# A nanobody against a DUF4160 domain-containing protein

An aspartate ended the target chain, the last of a run of charged residues just beyond a helix. The target was a DUF4160 domain-containing protein from Hyphomicrobiales, possibly a single domain of it, and the binder was a nanobody. None of these nanobodies was made or assayed, so all structures and outcomes are predictions.

Target sequence: MQSLHRLGSHMPTVQSFAACKLVIYADDHLPPHFHLKSHGWSCVVDIRSLQITRGSSPVGGTKEALEWAGKNKALLMQKWGEYNERD

Starting nanobody: EVQLVESGGGVVQPGGSLRLSCAASGFTFRLRYMYWYRQAAGIERELIATIDTGGTGYYVDSVKGRFTISRDNSENTMYLQMNSLRAEDTGLYYCARYVGGPGPLAYWGQGTLVTVSS

Computed backbone of the complex, before any changes:
Amino acid sequence: MQSLHRLGSHMPTVQSFAACKLVIYADDHLPPHFHLKSHGWSCVVDIRSLQITRGSSPVGGTKEALEWAGKNKALLMQKWGEYNERD
Amino acid sequence: EVQLVESGGGVVQPGGSLRLSCAASGFTFRLRYMYWYRQAAGIERELIATIDTGGTGYYVDSVKGRFTISRDNSENTMYLQMNSLRAEDTGLYYCARYVGGPGPLAYWGQGTLVTVSS
């Protein structure tokens, strides 16, 4: 039997930064994306292009997160698949 | 029943190449993201590459430029071409498919051993 392990989560934070948290939600729509969330602001970022597709942020608010995301696309795609691919 | 079977591992000198295969059955392979992981002795499994349904690969920094993930949807098979192999690439290599839904739940196979030594 293949290895199998399930952990429930509602809003799993993938990574935290000084200005925001990077979150990938379960049961979300394509294309693969994450949210950057902070007190008072949020935005949606496409994983493949790293373009902000919705929302807003203060100047410099997304810089650390987007630099990290560019170095970690394989992890972000893995997390998207874990939470959003369905049989 | 979901099955994933890795093959193609072996012993190779540093700088050498190997091509791993992952034969998949029991699900609609072309509709699934697929993953390669590896595990060296005494270390947790680490993600090394992801391939989406369109065939685009994403890599961790330690393998970027040396490894290429690919898929043949007509053969239900994923591949990992490993070039410029190093001693630190030694380990057991697994392919994986996640189930989806809340929490990390995946199928993966028994693994194929890659040994890089002189």
């Amino acid at each position: 039997m293949q290895s199998l392990h399930r952990l429930g989560s509602h809003m799993p934070t993938v990574q935290s930064f000084a200005a925001c948290k990077l979150v990938i939600y379960a049961d979300d729509h394509l294309p693969p994306h994450f949210h950057l969330k902070s007190h008072g602001w949020s935005c949606v970022v496409d994983i493949r292009s790293l373009q902000i597709t919705r929302g807003s942020s203060p100047v410099g608010g997304t810089k650390e997160a987007l630099e990290w995301a560019g170095k970690n696309k394989a992890l972000l795609m893995q997390k998207w698949g874990e939470y959003n691919e369905r049989d | 029943e979901v099955q994933l079977v890795e093959s193609g591992g072996g012993v190779v000198q540093p700088g050498g190449s190997l091509r791993l295969s992952c034969a998949a059955s029991g699900f609609t392979f072309r509709l699934r993201y697929m993953y390669w992981y590896r595990q060296a002795a005494g270390i947790e499994r680490e993600l090394i590459a992801t391939i989406d349904t369109g065939g685009t690969g994403y890599y961790v920094d330690s393998v970027k430029g040396r490894f290429t993930i690919s898929r043949d949807n007509s053969e239900n098979t994923m591949y990992l071409q490993m070039n410029s192999l190093r001693a630190e690439d030694t380990g057991l290599y697994y392919c994986a498919r996640y189930v989806g839904g809340p929490g990390p739940l995946a199928y993966w196979g028994q693994g194929t051993l890659v040994t890089v030594s002189s």

Numbering is sequential along each chain and follows no antibody scheme. In the starting complex, binder R32 and R97 both formed salt bridges with that terminal aspartate, D87. Binder Y33 lay against target M77, W80, G81 and E85, while binder Y35, L47, T50, Y58 and Y98 covered more of the helix. Binder P104, L105 and W108 reached the strand and loop near the target's N terminus. Each candidate was compared with the incumbent, the best design up to that point.

## CDR3 and the end of the target helix

The swap G100N, in the binder's CDR3, ranked worse than the starting design. Glycine had only grazed target E85, and the asparagine candidate could not be placed with confidence, so its contacts offered no explanation. Glycine was retained.

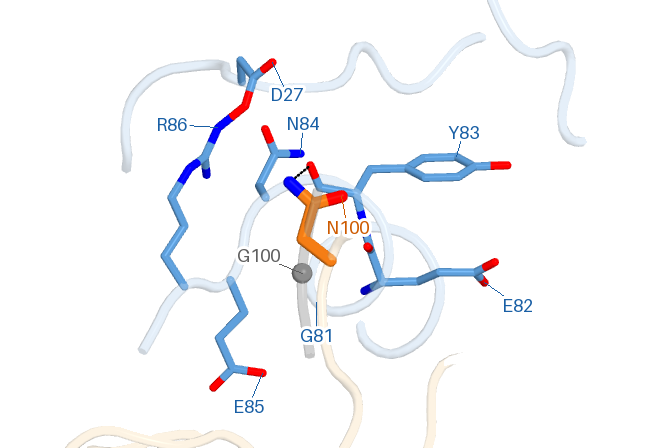
G100N near target D27, G81, E82, Y83, N84, E85 and R86, with the old side chain in gray, the new one in orange and target residues in blue. Here and below, any dashes link polar atoms that lie close in one sampled model; the description keeps to bonds found in a majority of the models.

With A106Y, farther along CDR3, the nanobody was expected to be a stronger binder. Alanine had made marginal contact with target S3 and L4, whereas tyrosine hydrogen-bonded to Q78 and E82 on the helix and rested against E82. Its long ring and hydroxyl plausibly reached polar partners that a methyl group could not.

Elsewhere, binder L47, T50 and D61 gained packing against target L75, A74 and K71, respectively. The salt bridge from binder R97 to target D87 disappeared, as did hydrogen bonds from binder R32 to the target R86 backbone and from binder Y98 to target Q78. This candidate became the incumbent.

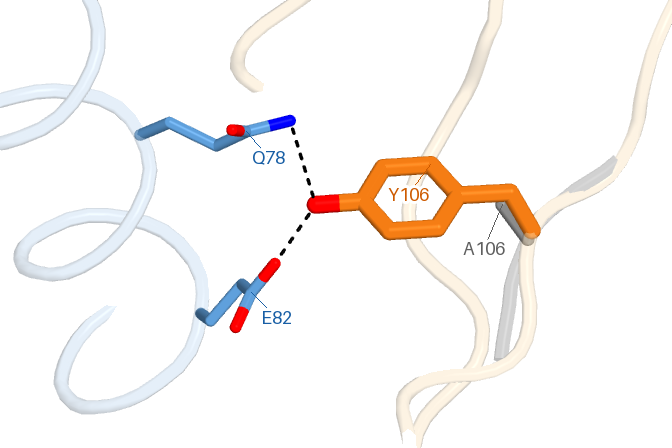
A106Y beside target Q78 and E82, with the old binder laid onto the new pose.

Adding P104I in the same loop made the design less likely to bind, by the model. Proline had rested against target E82, and isoleucine touched both E82 and Y83. Binder R32 and R97 recovered their lost links to the target's tail, but R32 gave up a salt bridge with target E85. Binder Y33 exchanged target G81 for P32, and binder L47 left target L75. The extra local packing apparently did not pay for the wider rearrangement, and the incumbent stood.

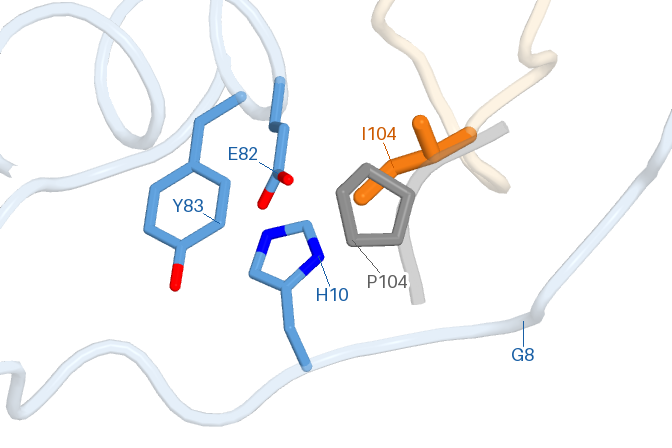
P104I among target G8, H10, E82 and Y83, with the old binder laid onto the new pose.

## CDR1 on the helix face

The CDR1 swap Y33R ranked far worse. Tyrosine had covered target M77, W80 and G81 while its backbone hydrogen-bonded to E85. No reliable pose emerged for arginine, but a flexible, charged side chain was probably a poor match for this largely nonpolar patch.

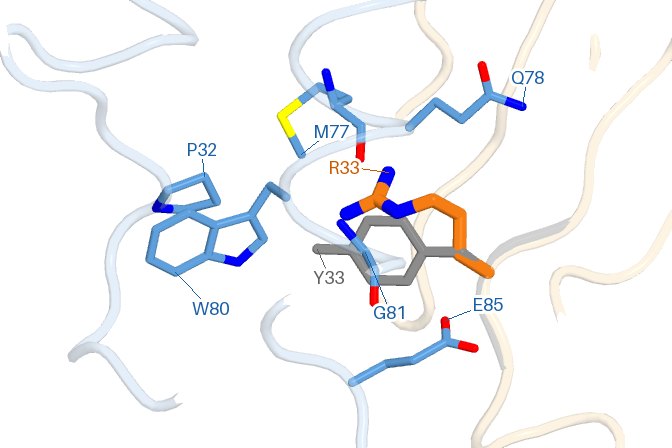
Y33R laid onto the earlier design's pose, near target P32, M77, Q78, W80, G81 and E85.

## CDR3 between the strand and the tail

A candidate combining G100N, P104I and Y106A ranked better and replaced the incumbent. Where glycine had lacked a steady partner, binder N100 lay against target Y83, hydrogen-bonded to its backbone and made a backbone-to-backbone bond with target E85. Binder I104 extended proline's contact with target E82 to L7 and Y83, and paired its backbone with that of L7. Restoring binder A106 gave up the tyrosine's bonds to target Q78 and E82 for a backbone pairing with target H5. Binder R32 regained the target R86 backbone and binder R97 regained D87, although binder Y37 lost its bond to target Q78.

CDR3 thus appeared to be fastened to the target's main chain on both sides. Both G100N and P104I had ranked worse when introduced singly, which suggested that their value depended on the rest of the loop. All three swaps were carried forward.

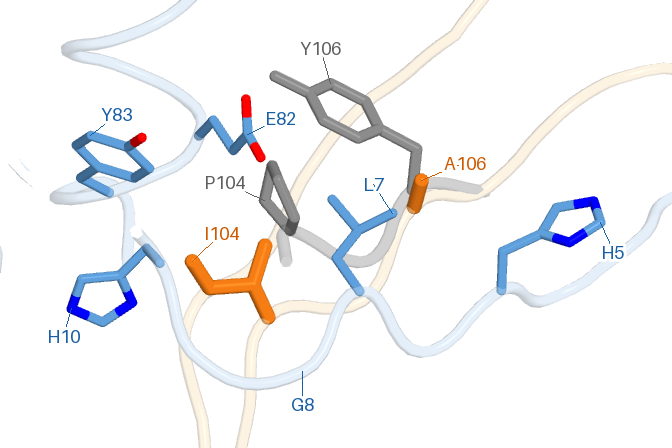
P104I and Y106A near target H5, L7, G8, H10, E82 and Y83, with the old binder laid onto the new pose.

The I104L candidate was expected to be a much weaker binder. Isoleucine had fitted among target L7, E82 and Y83, and the leucine version gave no trustworthy pose. Because the two side chains differ only in where they branch, the site seemed to select for shape as well as nonpolar character.

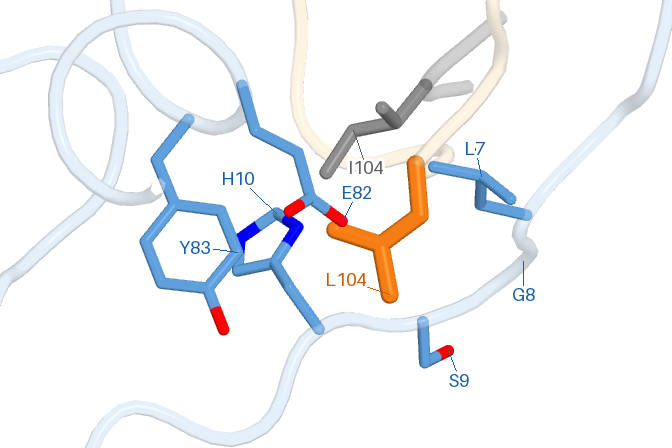
I104L laid onto the earlier design's pose, near target L7, G8, S9, H10, E82 and Y83.

## CDR1 and CDR3 around the target's two ends

R97K, at the base of CDR3, left the nanobody far less likely to bind, by the model. Arginine had formed a salt bridge with target D87, while the lysine complex was too uncertain to interpret. Positive charge alone was evidently insufficient, perhaps because arginine reaches farther and can offer a carboxylate paired hydrogen bonds.

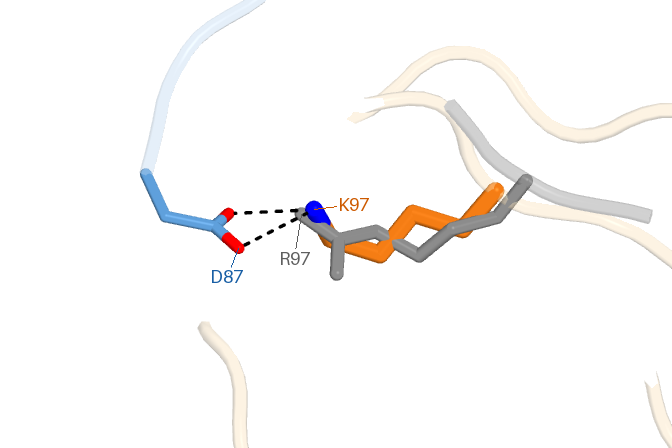
R97K beside target D87.

Together, R32N, Y33G and Y107A ranked far worse. In the incumbent, binder R32 had held the target R86 backbone and D87. Binder Y33 had touched target M77, W80 and E85 and hydrogen-bonded to R48, and binder Y107 had leaned on target L4. The candidate removed a charge and two aromatic rings at once and had no dependable pose, so the loss could not be assigned to any one swap.

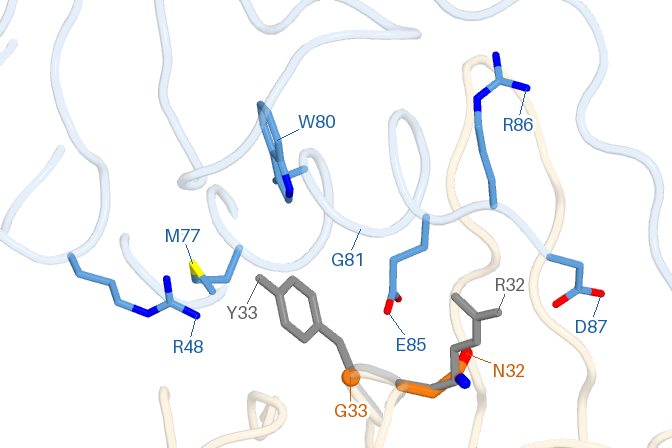
Y33G and R32N laid onto the earlier design's pose, near target R48, M77, W80, G81, E85, R86 and D87.

The single CDR3 swap Y107R was expected to give a much weaker binder. Tyrosine's packing against target L4 vanished, and arginine found no lasting partner. Farther away, binder V99 lost target R86, and binder N100 lost both its packing and its hydrogen bond with target Y83. The ring may therefore have helped to position the whole loop.

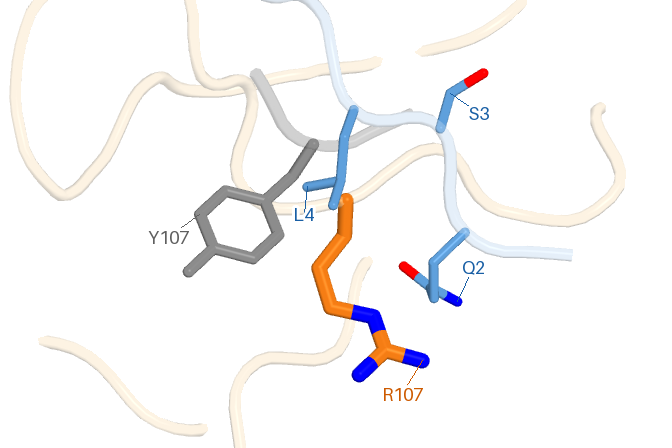
R107 replacing tyrosine in the swap Y107R, near target Q2, S3 and L4.

R32K, in CDR1, ranked about level with the incumbent. Lysine reproduced both the hydrogen bond to the target R86 backbone and the salt bridge with D87. Unlike binder position 97, which faced the same aspartate, this position seemed to accept either long cation. Arginine stayed in place.

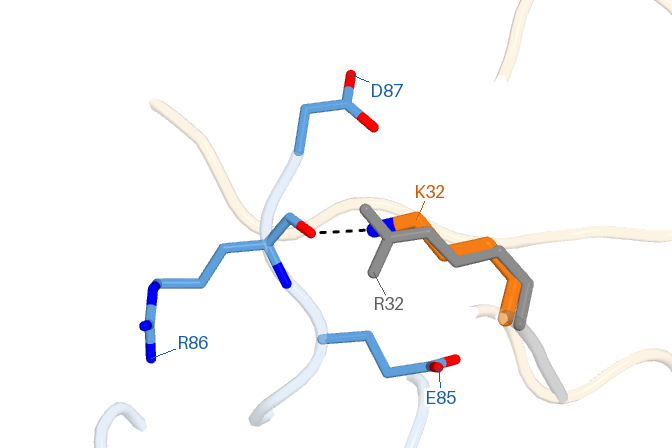
R32K alongside target E85, R86 and D87.

With N100Q, binding became far less likely, by the model. Asparagine had engaged target Y83 and the backbone of E85, but the glutamine candidate could not be positioned reliably. Glutamine carries the same amide one methylene farther out, which may have spoiled a closely spaced bond to the target's main chain.

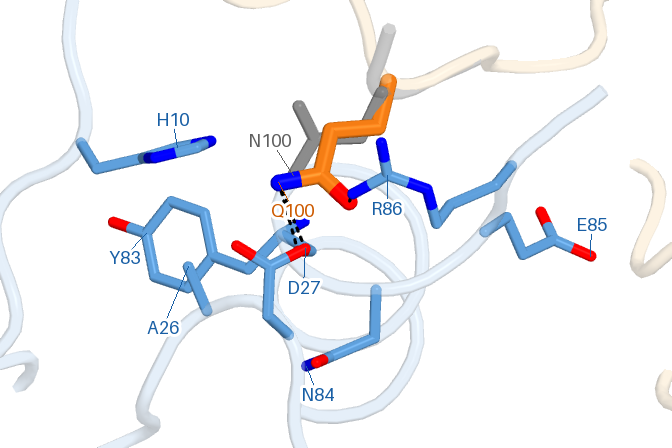
N100Q among target H10, A26, D27, Y83, N84, E85 and R86.

P102L, in the middle of CDR3, ranked far below the incumbent. Proline had only brushed target R6, and leucine yielded no credible pose, so direct contacts did not explain the drop. Proline's ring restricts the backbone and may have maintained a useful turn.

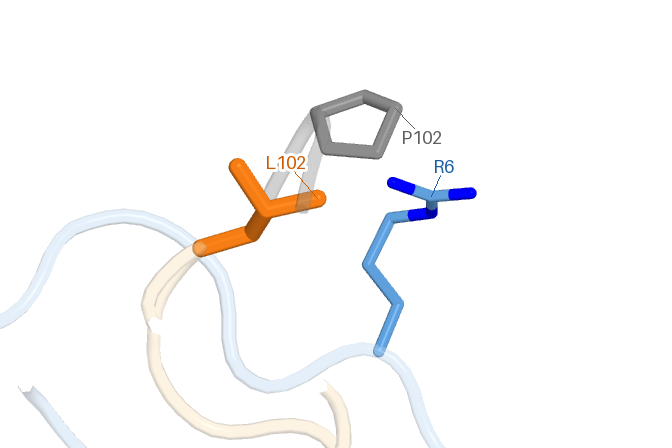
P102L laid onto the earlier design's pose, beside target R6.

## CDR1 and CDR2 around target M77

The Y33N candidate was expected to be a weaker binder. Asparagine touched and hydrogen-bonded to target E85, but lacked tyrosine's backbone bond to that residue and its contacts with target R48, M77 and W80. The surroundings shifted too: binder Y35 and Y37 gained bonds to target E85 and Q78, respectively, while binder T50 lost its bond to the target A74 backbone and binder Y98 moved off Q78. A small polar residue seemed to seat the nanobody less favorably.

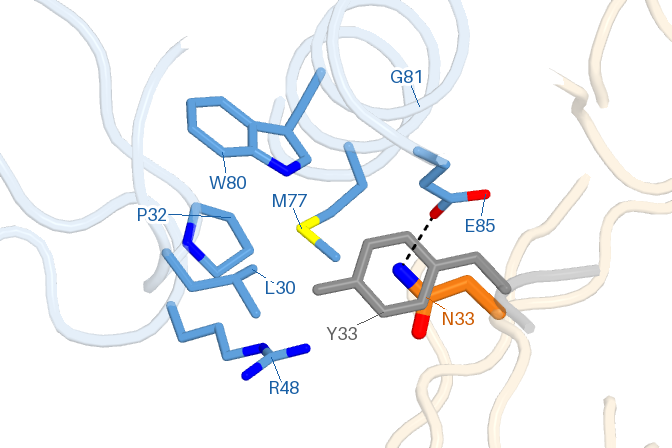
Y33N near target L30, P32, R48, M77, W80, G81 and E85.

Y33I left the nanobody about as likely to bind as the incumbent, by the model. Isoleucine also lacked the contacts with target R48, M77 and W80, yet it preserved both the packing and the backbone hydrogen bond with E85. The aromatic ring was therefore apparently dispensable. Set beside arginine and asparagine, this result suggested a preference for a bulky, largely nonpolar residue that kept the backbone in place. Tyrosine was retained.

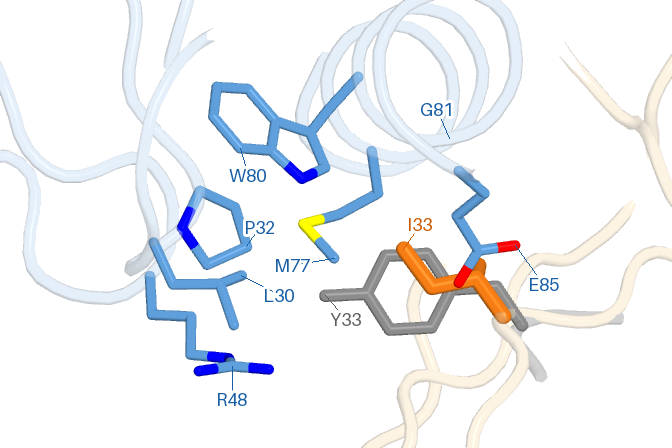
Y33I near target L30, P32, R48, M77, W80, G81 and E85.

In CDR2, D52M made no real difference to the ranking. Aspartate's salt bridge with target R48 gave way to methionine packing against R48 and M77, while binder Y33 lost its own contact with M77. Nonpolar contact may have roughly compensated for the ion pair, and the swap was not adopted.

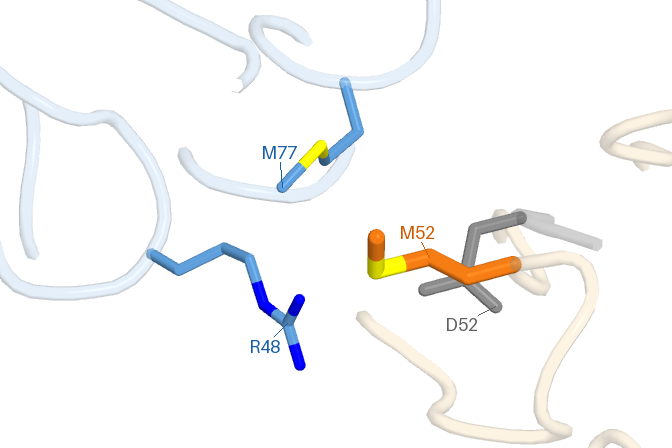
D52M beside target R48 and M77.

The nearby swap T50S was expected to give neither a stronger nor a weaker binder. Serine kept the hydrogen bond to the target A74 backbone but lost threonine's contact with M77. The shared hydroxyl seemed to matter more than the extra methyl group, and the incumbent kept threonine.

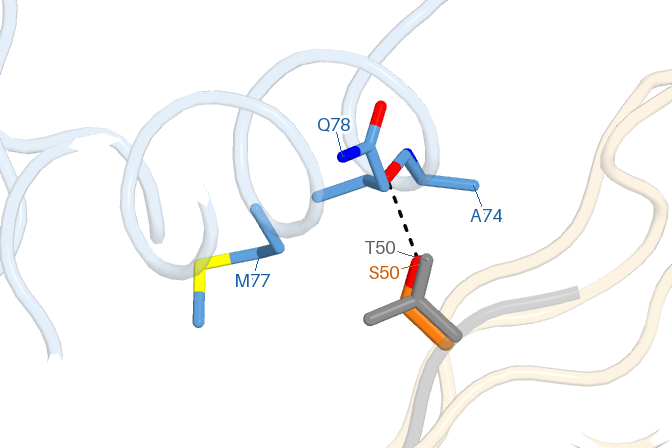
T50S near target A74, M77 and Q78.

## The base of CDR3 and target D87

R97N ranked far worse than the incumbent. The short, neutral asparagine lost the salt bridge with target D87 and made no steady contact in its place. Binder R32 also lost its bond to the target R86 backbone, and binder V99 came away from R86 and D87. Together with the lysine result, this suggested that arginine helped to hold the target's tail against the surrounding binder residues.

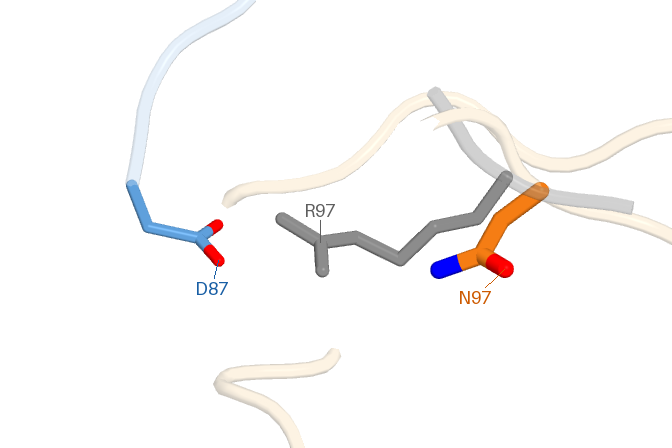
R97N beside target D87.

## CDR2 and its surroundings

G54D, in CDR2, made the nanobody more likely to bind, by the model. Neither glycine nor aspartate touched the target consistently, so no direct contact accounted for the gain. Elsewhere, binder T50 gained packing against target A74, and the backbone of binder P102 gained a hydrogen bond to target R6. An indirect effect on loop shape or overall charge was possible. The candidate became the incumbent.

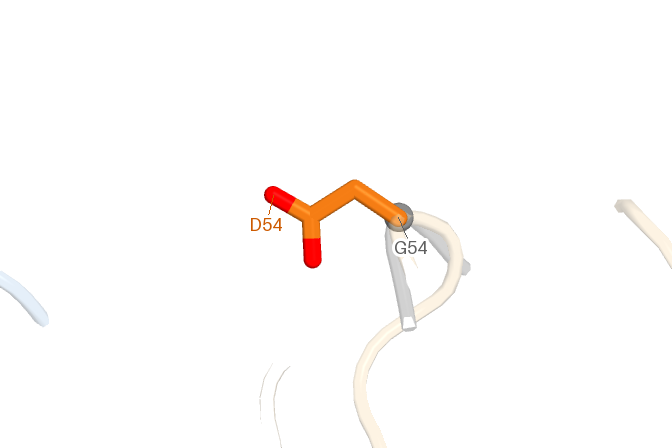
G54D, with no target residue close enough to be drawn.

The combination of T50Y, Y58V and Y98N was expected to be a far weaker binder. All three binder positions had faced the helix: T50 at target A74 and M77, Y58 at target K73, A74 and M77, and Y98 at target Q78 and E82. The new complex could not be modelled with confidence. Crowding at position 50 or the loss of either ring could have contributed, but the swaps were not examined separately.

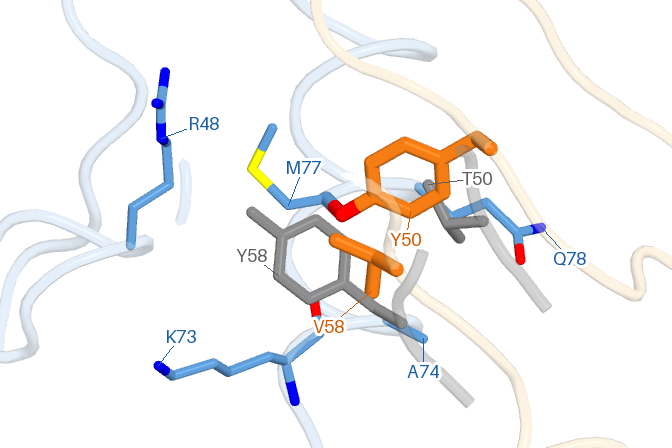
T50Y and Y58V near target R48, K73, A74, M77 and Q78.

## The interface as a whole

The best design was the incumbent established by G54D. It differed from the starting nanobody by G54D, G100N and P104I, ranked far better than it, and had a confidently predicted interface.

Final nanobody: EVQLVESGGGVVQPGGSLRLSCAASGFTFRLRYMYWYRQAAGIERELIATIDTDGTGYYVDSVKGRFTISRDNSENTMYLQMNSLRAEDTGLYYCARYVNGPGILAYWGQGTLVTVSS

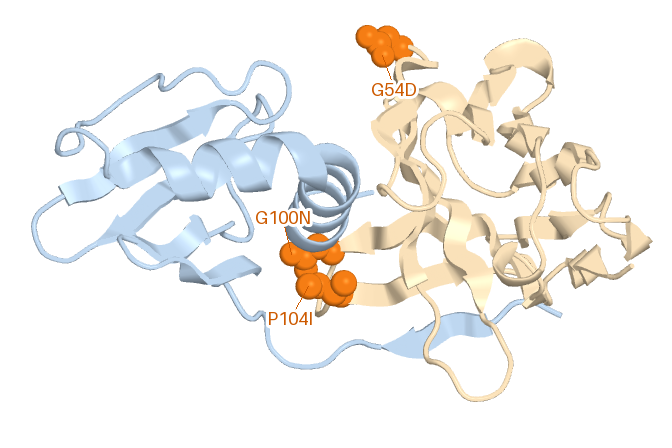
The whole final complex, with the target in pale blue, the binder in pale orange and side chains that differ from the start as orange spheres.

The predictions favored a binder that held the target's tail, covered its helix and reached its N-terminal strand. At the tail, they favored two cations facing target D87: arginine specifically at binder position 97, and arginine or lysine at 32. In CDR3, they favored asparagine at 100 against the target Y83 and E85 backbone, together with isoleucine at 104 among target L7, E82 and Y83. That pair did well with alanine at 106, proline at 102 and tyrosine at 107.

Along the helix, the favored design kept tyrosines at binder positions 58 and 98, while other positions allowed some choice: tyrosine or isoleucine at 33, a small hydroxyl-bearing residue at 50, and aspartate or methionine at 52. Aspartate was preferred to glycine at 54, despite lying outside the contact surface. The predictions disfavored arginine or asparagine at 33, asparagine at 97, leucine at 102 and arginine at 107. They also ran strongly against the seemingly conservative R97K, N100Q and I104L, indicating that in CDR3 this target called for side chains of a particular length and shape as well as a particular chemistry.